The target is the D-alanyl carrier protein of Dellaglioa algida.

Target sequence: MNTKDKVLEILENTTDSAEVRNNLDINIFDEGLLDSMGSIQLILELQNELGIDIPISEFERSEWATPNLIIAKVESMI

Starting nanobody, numbered sequentially along its chain: QVKLEESGGGLVQAGGSLRLSCAASGSTSGNMFVGWFRQAPGKEREFVADIQTGSGSTYYADSVKGRFTIYRDNYKNTVYLQMNSLKPEDTAVYYCNALVLATLQLYWGQGTQVTVSS

Predicted structure:
Amino acid sequence: MNTKDKVLEILENTTDSAEVRNNLDINIFDEGLLDSMGSIQLILELQNELGIDIPISEFERSEWATPNLIIAKVESMI
Amino acid sequence: QVKLEESGGGLVQAGGSLRLSCAASGSTSGNMFVGWFRQAPGKEREFVADIQTGSGSTYYADSVKGRFTIYRDNYKNTVYLQMNSLKPEDTAVYYCNALVLATLQLYWGQGTQVTVSS
């Protein structure tokens, strides 16, 4: 499974919504799919499953707001 | 340590407005989510709104969008929840909370009662 597919699987699981696969530009916060604790869970799952280091203290919700943004961010860290 | 002090709760008629305040003190210089949860009798605590102290990014539960506004006073280290067009179903104890991103520590205020009469 490639990085993009892994990110989408994690997103679907953490948001409990298939919409993140159907619309890669959906704003997961504006649409109510993920709250602040869910955001931390998402970051931790990405770190654990993909073996990347995400500096949580610098996390800004707006930079991680869509599947496309998240995929791009994660791919820059591999 | 972060300490949170809520104020502004009370009794209001349906259609009215209240503003809740959450003053944060202690180790408040870092990036945090500061916001509000509420709990009505016999129900689970539910998210209302939060704001990220770094960017000012806000997030609202669907049930309050368009009626409630969360904002921060950069000078006073205080987060406000402006609640307009209040309904009886908004009746609850409202809790301020803060999630400090550097430590992942979660802090809660004591709660303030909001009662909306019909």

All structures and outcomes described here are computed predictions, and none has been tested experimentally.

## Design 1: S55D+L106E

Ser55, in the binder's CDR2, hydrogen-bonds to the target's Glu60, while Leu106 in CDR3 has no lasting contact. The edited binder is predicted to be tighter than the starting design and becomes the template, the basis for further edits.

Asp55 hydrogen-bonds to the target's Arg61 backbone and to both backbone and side chain of Ser62. These bonds may outweigh its closeness to the like-charged Glu60, which loses its contacts with the binder's Asn31 and Gln52. Glu106 makes no lasting contact, but neither edit is tested alone.

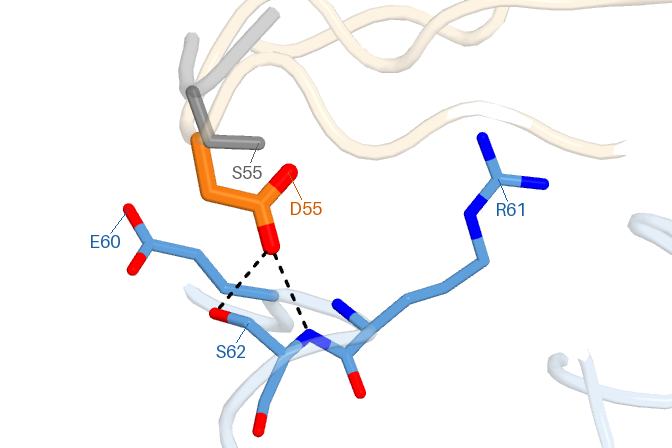
S55D beside the target's Glu60, Arg61 and Ser62, with the old side chain gray, the new one orange and target residues blue. Throughout, dashed lines are the polar contacts of just the one model drawn; only those that persist from model to model count as bonds in the text.

## Design 2: D50E+G54S+L101F

The binder's Asp50 forms a salt bridge with the target's Arg61 and a hydrogen bond with Ser36. Gly54 grazes the target's Glu60, and Leu101 rests against its Ile56. Together the edits are predicted to hurt binding badly, and the template stands.

No reliable bound arrangement emerges. A longer acid or a bulkier CDR3 side chain could disturb the fit, but the cause cannot be assigned.

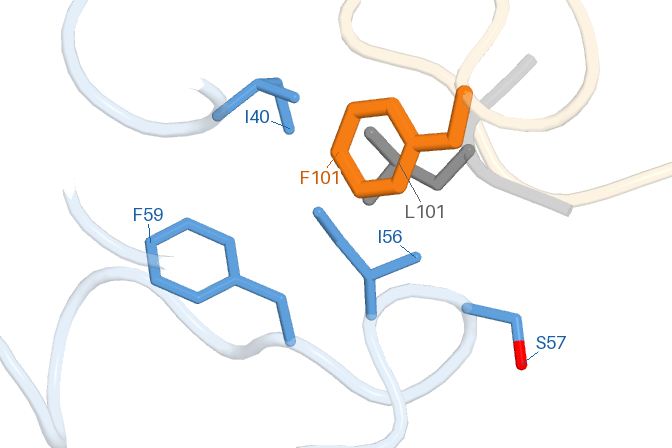
L101F with the target's Ile40, Ile56, Ser57 and Phe59.

## Design 3: Y59K

The binder's Tyr59 lies across the target's Phe29, Gly32, Leu34 and Asp35. Against the target, Y59K makes for an essentially unchanged binder in the prediction, and it is not retained.

Lys59 keeps the Phe29 contact and hydrogen-bonds to the Leu34 backbone, while the binder's Leu99 gains contact with the target's Ser36 and Met37. These gains may offset the lost ring.

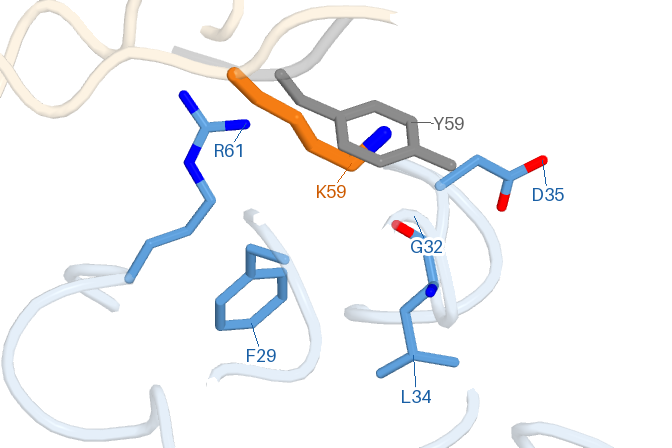
Y59K with the target's Phe29, Gly32, Leu34 and Asp35.

## Design 4: G54S

The binder's Gly54, lacking a side chain, only brushes the target's Glu60. With serine there, predicted binding is tighter, and this design becomes the template.

Ser54 lies against Glu60 and hydrogen-bonds to it. A small hydroxyl group plausibly supplies a polar partner without crowding the loop. G54S alone is therefore unlikely to explain design 2.

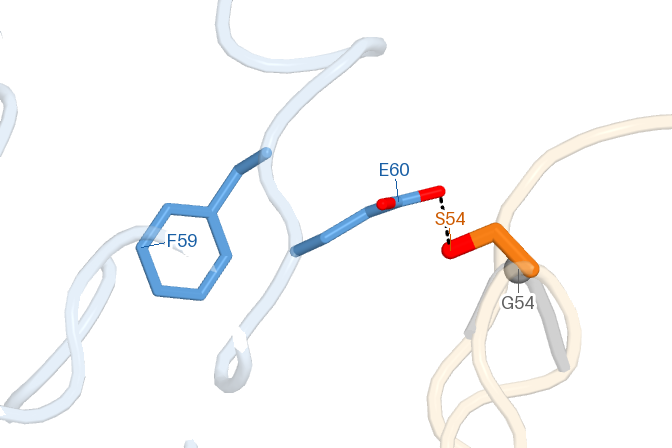
G54S beside the target's Phe59 and Glu60.

## Design 5: S57I+A102G

The binder's Ser57 hydrogen-bonds to the target's Arg61 through both backbone and side chain, and Ala102 lightly touches the target's Ser57. The pair is predicted to weaken binding sharply and is set aside.

Ile57 keeps the backbone bond but replaces the hydroxyl bond with nonpolar contact, while Gly102 remains marginal. The binder's Ser54 also loses its bond to the target's Glu60, and Asp55 its close contact there. In this setting, the new contact apparently cannot repay those losses.

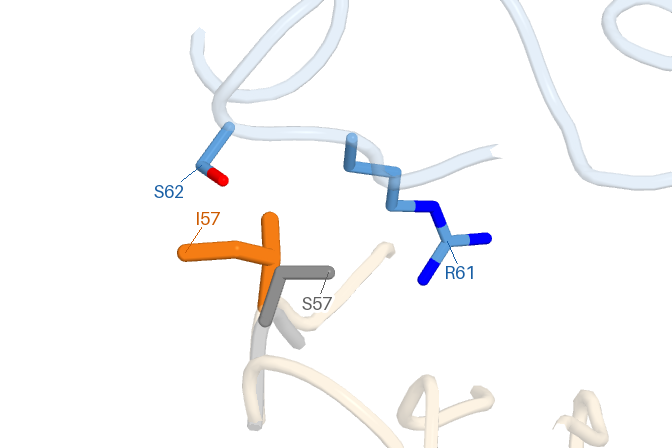
S57I beside the target's Arg61 and Ser62.

## Design 6: T58Q

The binder's Thr58 makes only glancing contact with the target's Arg61. T58Q makes for a much worse predicted binder, so threonine stays.

Gln58 has no stable target contact. The binder's Tyr59 loses the target's Leu34, while Leu99 gains Met37. These small shifts do not explain so large a drop.

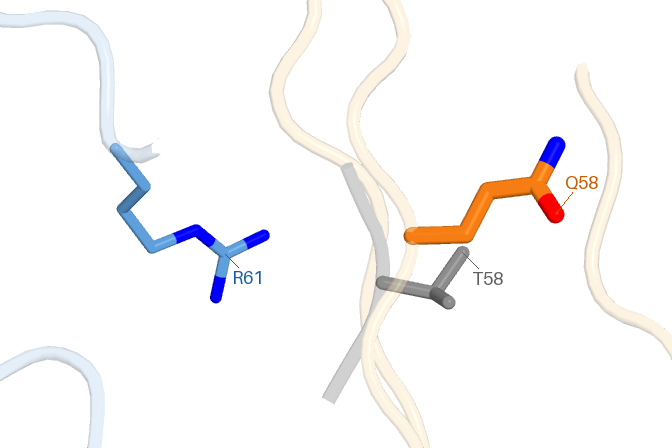
T58Q near the target's Arg61.

## Design 7: S54G+D55G+S57N

The binder's Ser54, Asp55 and Ser57 hydrogen-bond along the target's Glu60, Arg61 and Ser62. The edited binder is expected to be far looser than the template, which is kept.

Gly54 scarcely reaches Glu60, and Gly55 and Asn57 bond only through their backbones, to Glu60 and Arg61 respectively. Lost side-chain bonds and a more flexible loop probably both contribute.

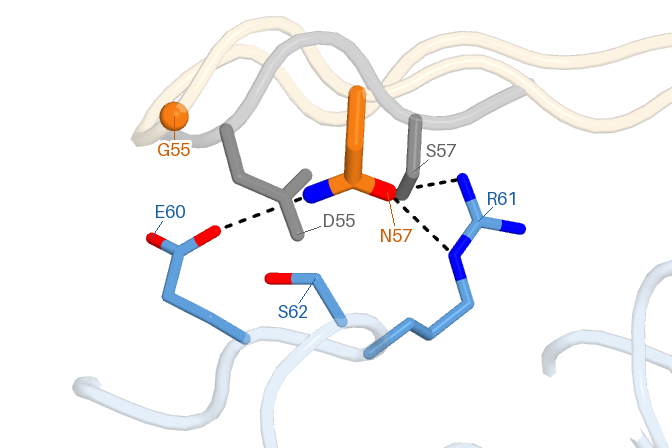
D55G and S57N with the target's Glu60, Arg61 and Ser62.

## Design 8: D55E

The binder's Asp55 sits against the target's Glu60 and bonds to Ser62 and the Arg61 backbone. Lengthening it by one methylene is predicted to hurt binding severely, and the edit is dropped.

Glu55 keeps the Ser62 bonds and the nearby like charge but loses the Arg61 backbone bond. The binder's Ser54 and Tyr59 also lose close contact with the target's Glu60 and Leu34, respectively. With charge unchanged, the position seems to depend on aspartate's shorter reach.

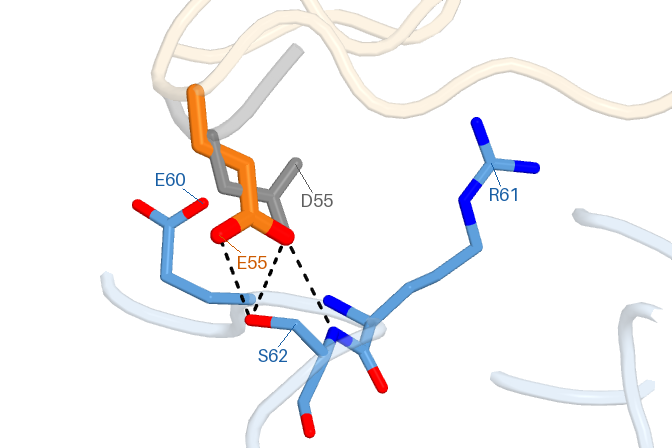
D55E beside the target's Glu60, Arg61 and Ser62.

## Design 9: F33L+D50E+S54R

Phe33, in the binder's CDR1, nestles against the target's Ser36, Phe59 and Arg61. Asp50 pairs with that same arginine, and Ser54 bonds to the target's Glu60. These edits make for a much poorer binder in the model and are discarded.

The complex cannot be placed with confidence. D50E is shared with design 2, which raises suspicion, but removing the ring or enlarging position 54 could also be responsible.

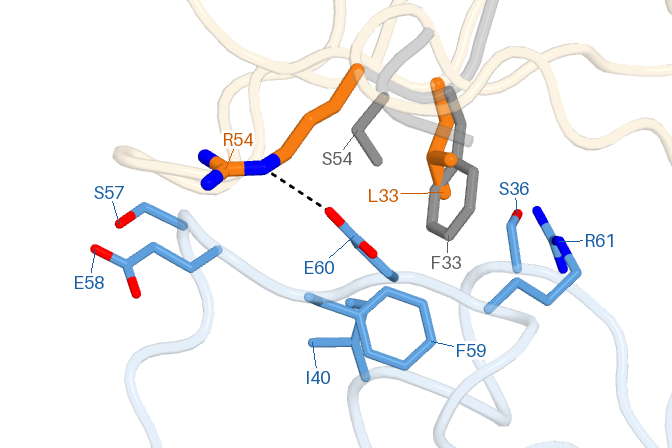
S54R and F33L with the target's Ser36, Phe59, Glu60 and Arg61.

## Design 10: D50N

The binder's Asp50 engages the target's Ser36 by a hydrogen bond and Arg61 by a salt bridge. With the amide in its place, the binder is predicted to be far looser, and aspartate stays.

Asn50 hydrogen-bonds to both residues but cannot form the salt bridge. Since the shape is nearly preserved, the negative charge is probably what matters.

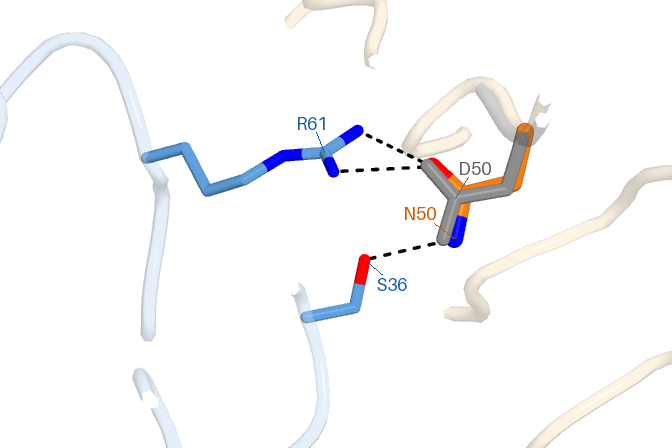
D50N with the target's Ser36 and Arg61.

## Design 11: Q52L+S57I+A102G

The binder's Gln52 hydrogen-bonds to the backbone of the target's Phe59 and Arg61. Its Ser57 bonds to Arg61, and Ala102 skims the target's Ser57. The combination is predicted to help binding and becomes the template.

Leu52 fits against the target's Phe59, Glu60 and Arg61, while Ile57 leans on Arg61 and keeps its backbone bond. Gly102 stays peripheral. The binder's Ser54 switches from Glu60 to the target's Phe59 backbone, Tyr59 gains bonds to the target's Leu34 and Asp35 backbone, and Asp50 gives up Ser36.

Only Q52L separates this design from design 5, so leucine accounts for the reversal in this background. It may complete a nonpolar surface with Ile57 around the hydrocarbon part of Arg61.

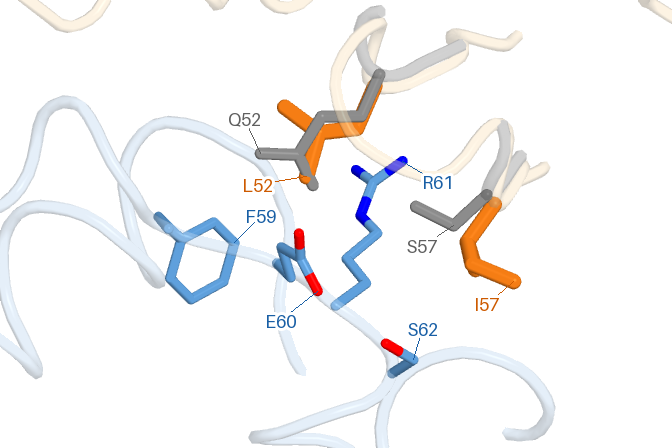
Q52L and S57I with the target's Phe59, Glu60, Arg61 and Ser62.

## Design 12: L52G

The binder's Leu52 covers the target's Phe59, Glu60 and Arg61. L52G makes for a far worse predicted binder, and leucine is kept.

Gly52 hardly reaches Arg61, and the binder's Ile57 slips from that residue to the target's Ser62. The binder's Asp50 and Ser54 regain their earlier hydrogen bonds, apparently without compensating. Leucine's bulk likely fills space and supports its neighbors.

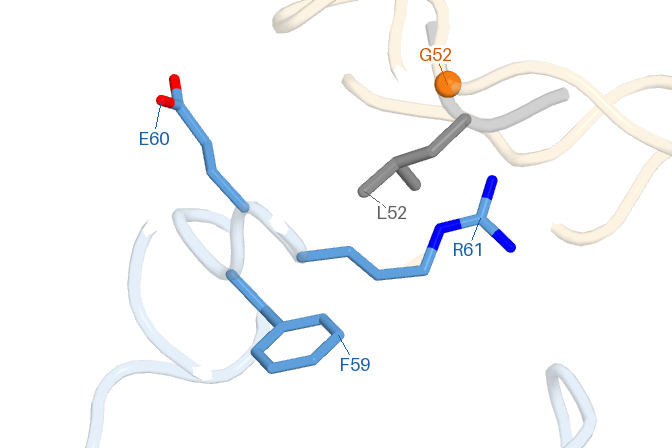
L52G with the target's Phe59, Glu60 and Arg61.

## Design 13: F33Y

The ring of the binder's Phe33 contacts the target's Ser36, Phe59 and Arg61. With a hydroxyl added, the binder is expected to be much looser, and the template is unchanged.

The prediction yields no dependable complex. The ring may occupy a space too tight for an extra polar group.

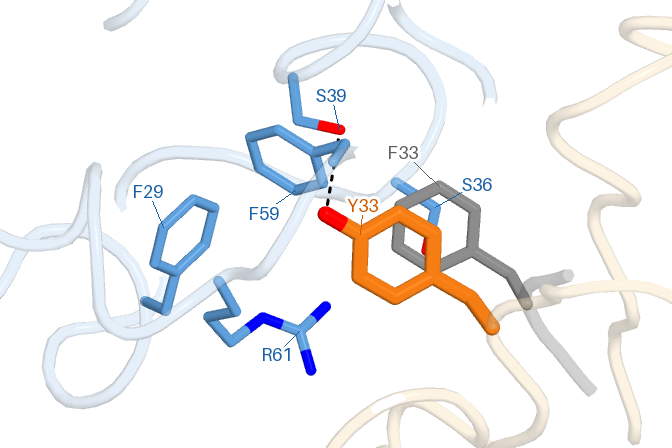
F33Y with the target's Phe29, Ser36, Ser39, Phe59 and Arg61.

## Design 14: S54M+T58E+Y59I

The binder's Ser54 bonds to the target's Phe59 backbone, and Thr58 grazes Arg61. Tyr59 now contacts the target's Phe29, Gly32, Leu34, Asp35 and Arg61, with hydrogen bonds to the backbone of Gly32, Leu34 and Asp35. The edits are predicted to hurt binding and are not carried forward.

Met54 rests on the target's Glu58 and Glu60, the binder's new Glu58 finds no steady partner, and Ile59 retains only Phe29 and Arg61. The lost hydrogen bonds are a plausible cause, though no edit is isolated.

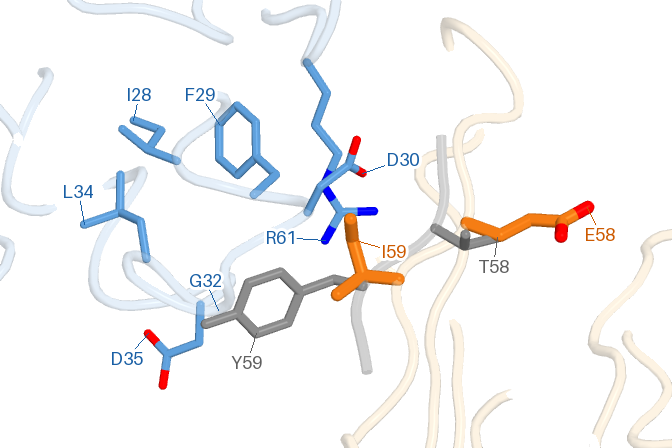
Y59I and T58E with the target's Phe29, Gly32, Leu34, Asp35 and Arg61.

## Design 15: N31Y+L52E+S54Y

The binder's Asn31 bonds to the backbone of the target's Ser57 and Phe59. Ser54 shares the latter partner, and Leu52 lies against the target's Phe59, Glu60 and Arg61. The edits make for a much weaker predicted binder and are rejected.

No trustworthy binding mode is found. The tyrosines may crowd this target loop, and Glu52 would bring negative charge near the target's Glu60.

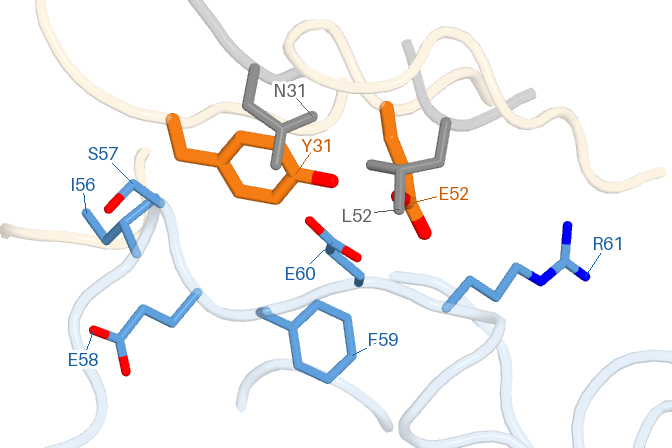
L52E and N31Y along the target's Ser57, Phe59, Glu60 and Arg61.

## Design 16: M32R+V34I+L99F

The binder's Met32 and Val34 have no persistent target contact, while Leu99 in CDR3 touches the target's Ile40. This design is predicted to be looser than the template, which remains in place.

Arg32 and Ile34 likewise stay out of contact. Phe99 reaches the target's Met37 as well as Ile40, but the binder's Leu104 loses Ile40. The ring may displace that leucine, or the other edits may disturb CDR1 indirectly.

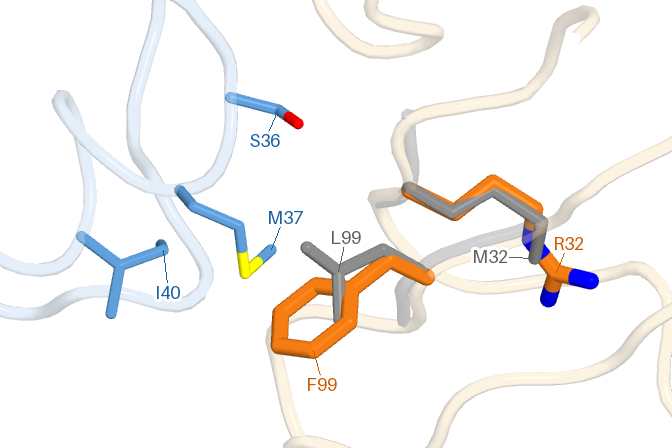
L99F and M32R with the target's Ser36, Met37 and Ile40.

## Design 17: F33W+Y59I

The binder's Phe33 and Tyr59 both meet the target's Arg61, and Tyr59 also bonds to the target backbone around Leu34. Replacing both is predicted to hurt binding greatly, and neither edit is kept.

The bound position is uncertain. Y59I still allows a modelled complex in design 14, so tryptophan's bulk is the likelier obstacle, consistent with F33Y.

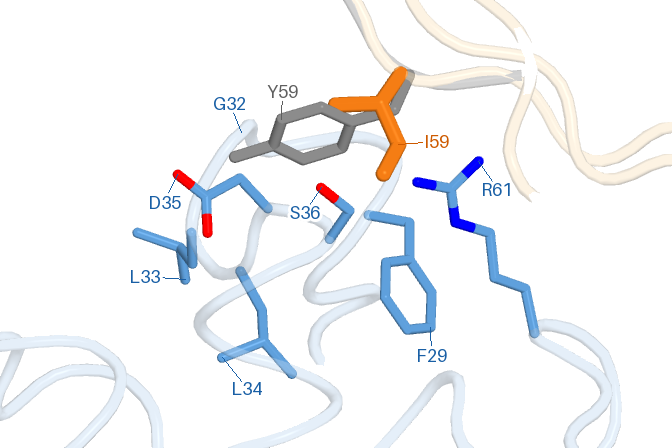
Y59I, laid onto the template's pose, with the target's Phe29, Gly32, Leu34, Asp35 and Arg61.

## Design 18: D55G

The binder's Asp55 lies against the target's Glu60 and Arg61 and bonds to the backbone of Arg61 and Ser62. D55G makes for a far worse binder in the prediction, so aspartate remains.

No convincing complex is obtained. Any relief from repulsion by Glu60 seems outweighed by losing an anchor and loosening the loop.

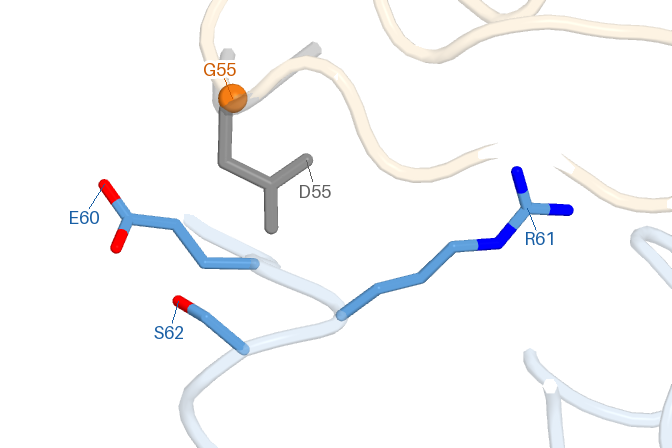
D55G, laid onto the template's pose, with the target's Glu60, Arg61 and Ser62.

## Design 19: L52V+Y59F

The binder's Leu52 spans the target's Phe59, Glu60 and Arg61, while Tyr59 combines ring contacts with bonds to the target backbone. The edited binder is expected to be looser, and the template is retained.

Val52 reaches only Arg61. Phe59 of the binder keeps most ring contacts but loses Arg61 and the hydrogen bonds. Either trimming could explain the decline.

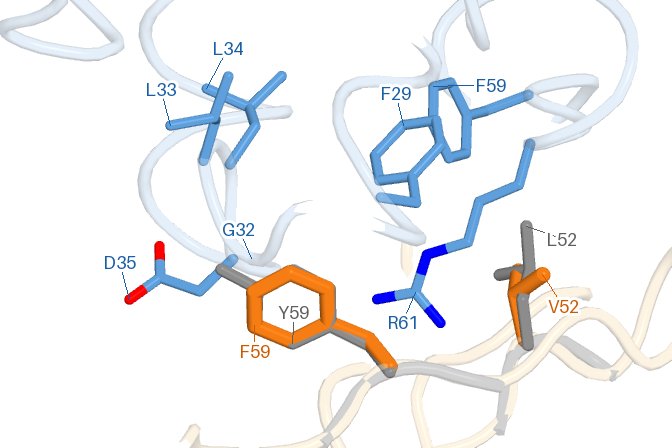
Y59F and L52V with the target's Phe29, Gly32, Leu34, Asp35, Phe59 and Arg61.

## What the predictions favor

The best overall is design 11, carrying Q52L+G54S+S55D+S57I+A102G+L106E. It is predicted to bind far better than the starting nanobody, with a confidently modelled interface.

Final sequence: QVKLEESGGGLVQAGGSLRLSCAASGSTSGNMFVGWFRQAPGKEREFVADILTSDGITYYADSVKGRFTIYRDNYKNTVYLQMNSLKPEDTAVYYCNALVLGTLQEYWGQGTQVTVSS

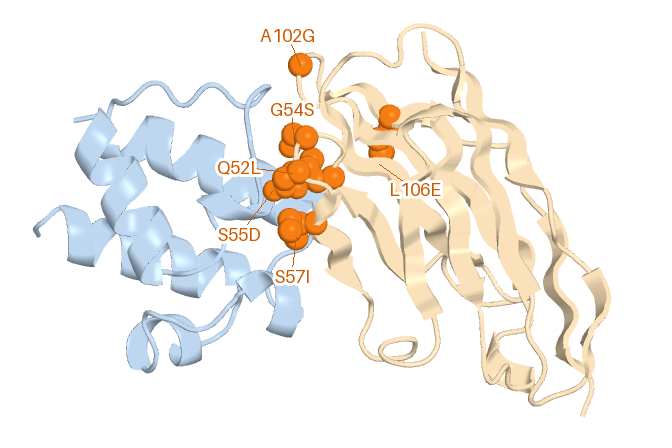
The whole final complex, with the target pale blue, the binder pale orange and side chains that differ from the start as orange spheres.

The predictions favor a binder built around the target's Phe59 to Ser62 stretch, especially Arg61. On the binder, this calls for phenylalanine at 33, a negatively charged aspartate at 50, leucine at 52, a small hydrogen-bonding residue at 54 and aspartate at 55. Isoleucine at 57 with glycine at 102 is favored only alongside Leu52, and Thr58 is best kept despite its slight contact.

Further out, the binder's Asn31, Tyr59 and Lys65 bond to the target backbone, although lysine can replace Tyr59 in an earlier template. Leucines at 99, 101 and 104 cover the target's Ile40. The predictions argue against enlarging the ring at 33, neutralizing 50, shrinking 52, and lengthening or removing the side chain at 55.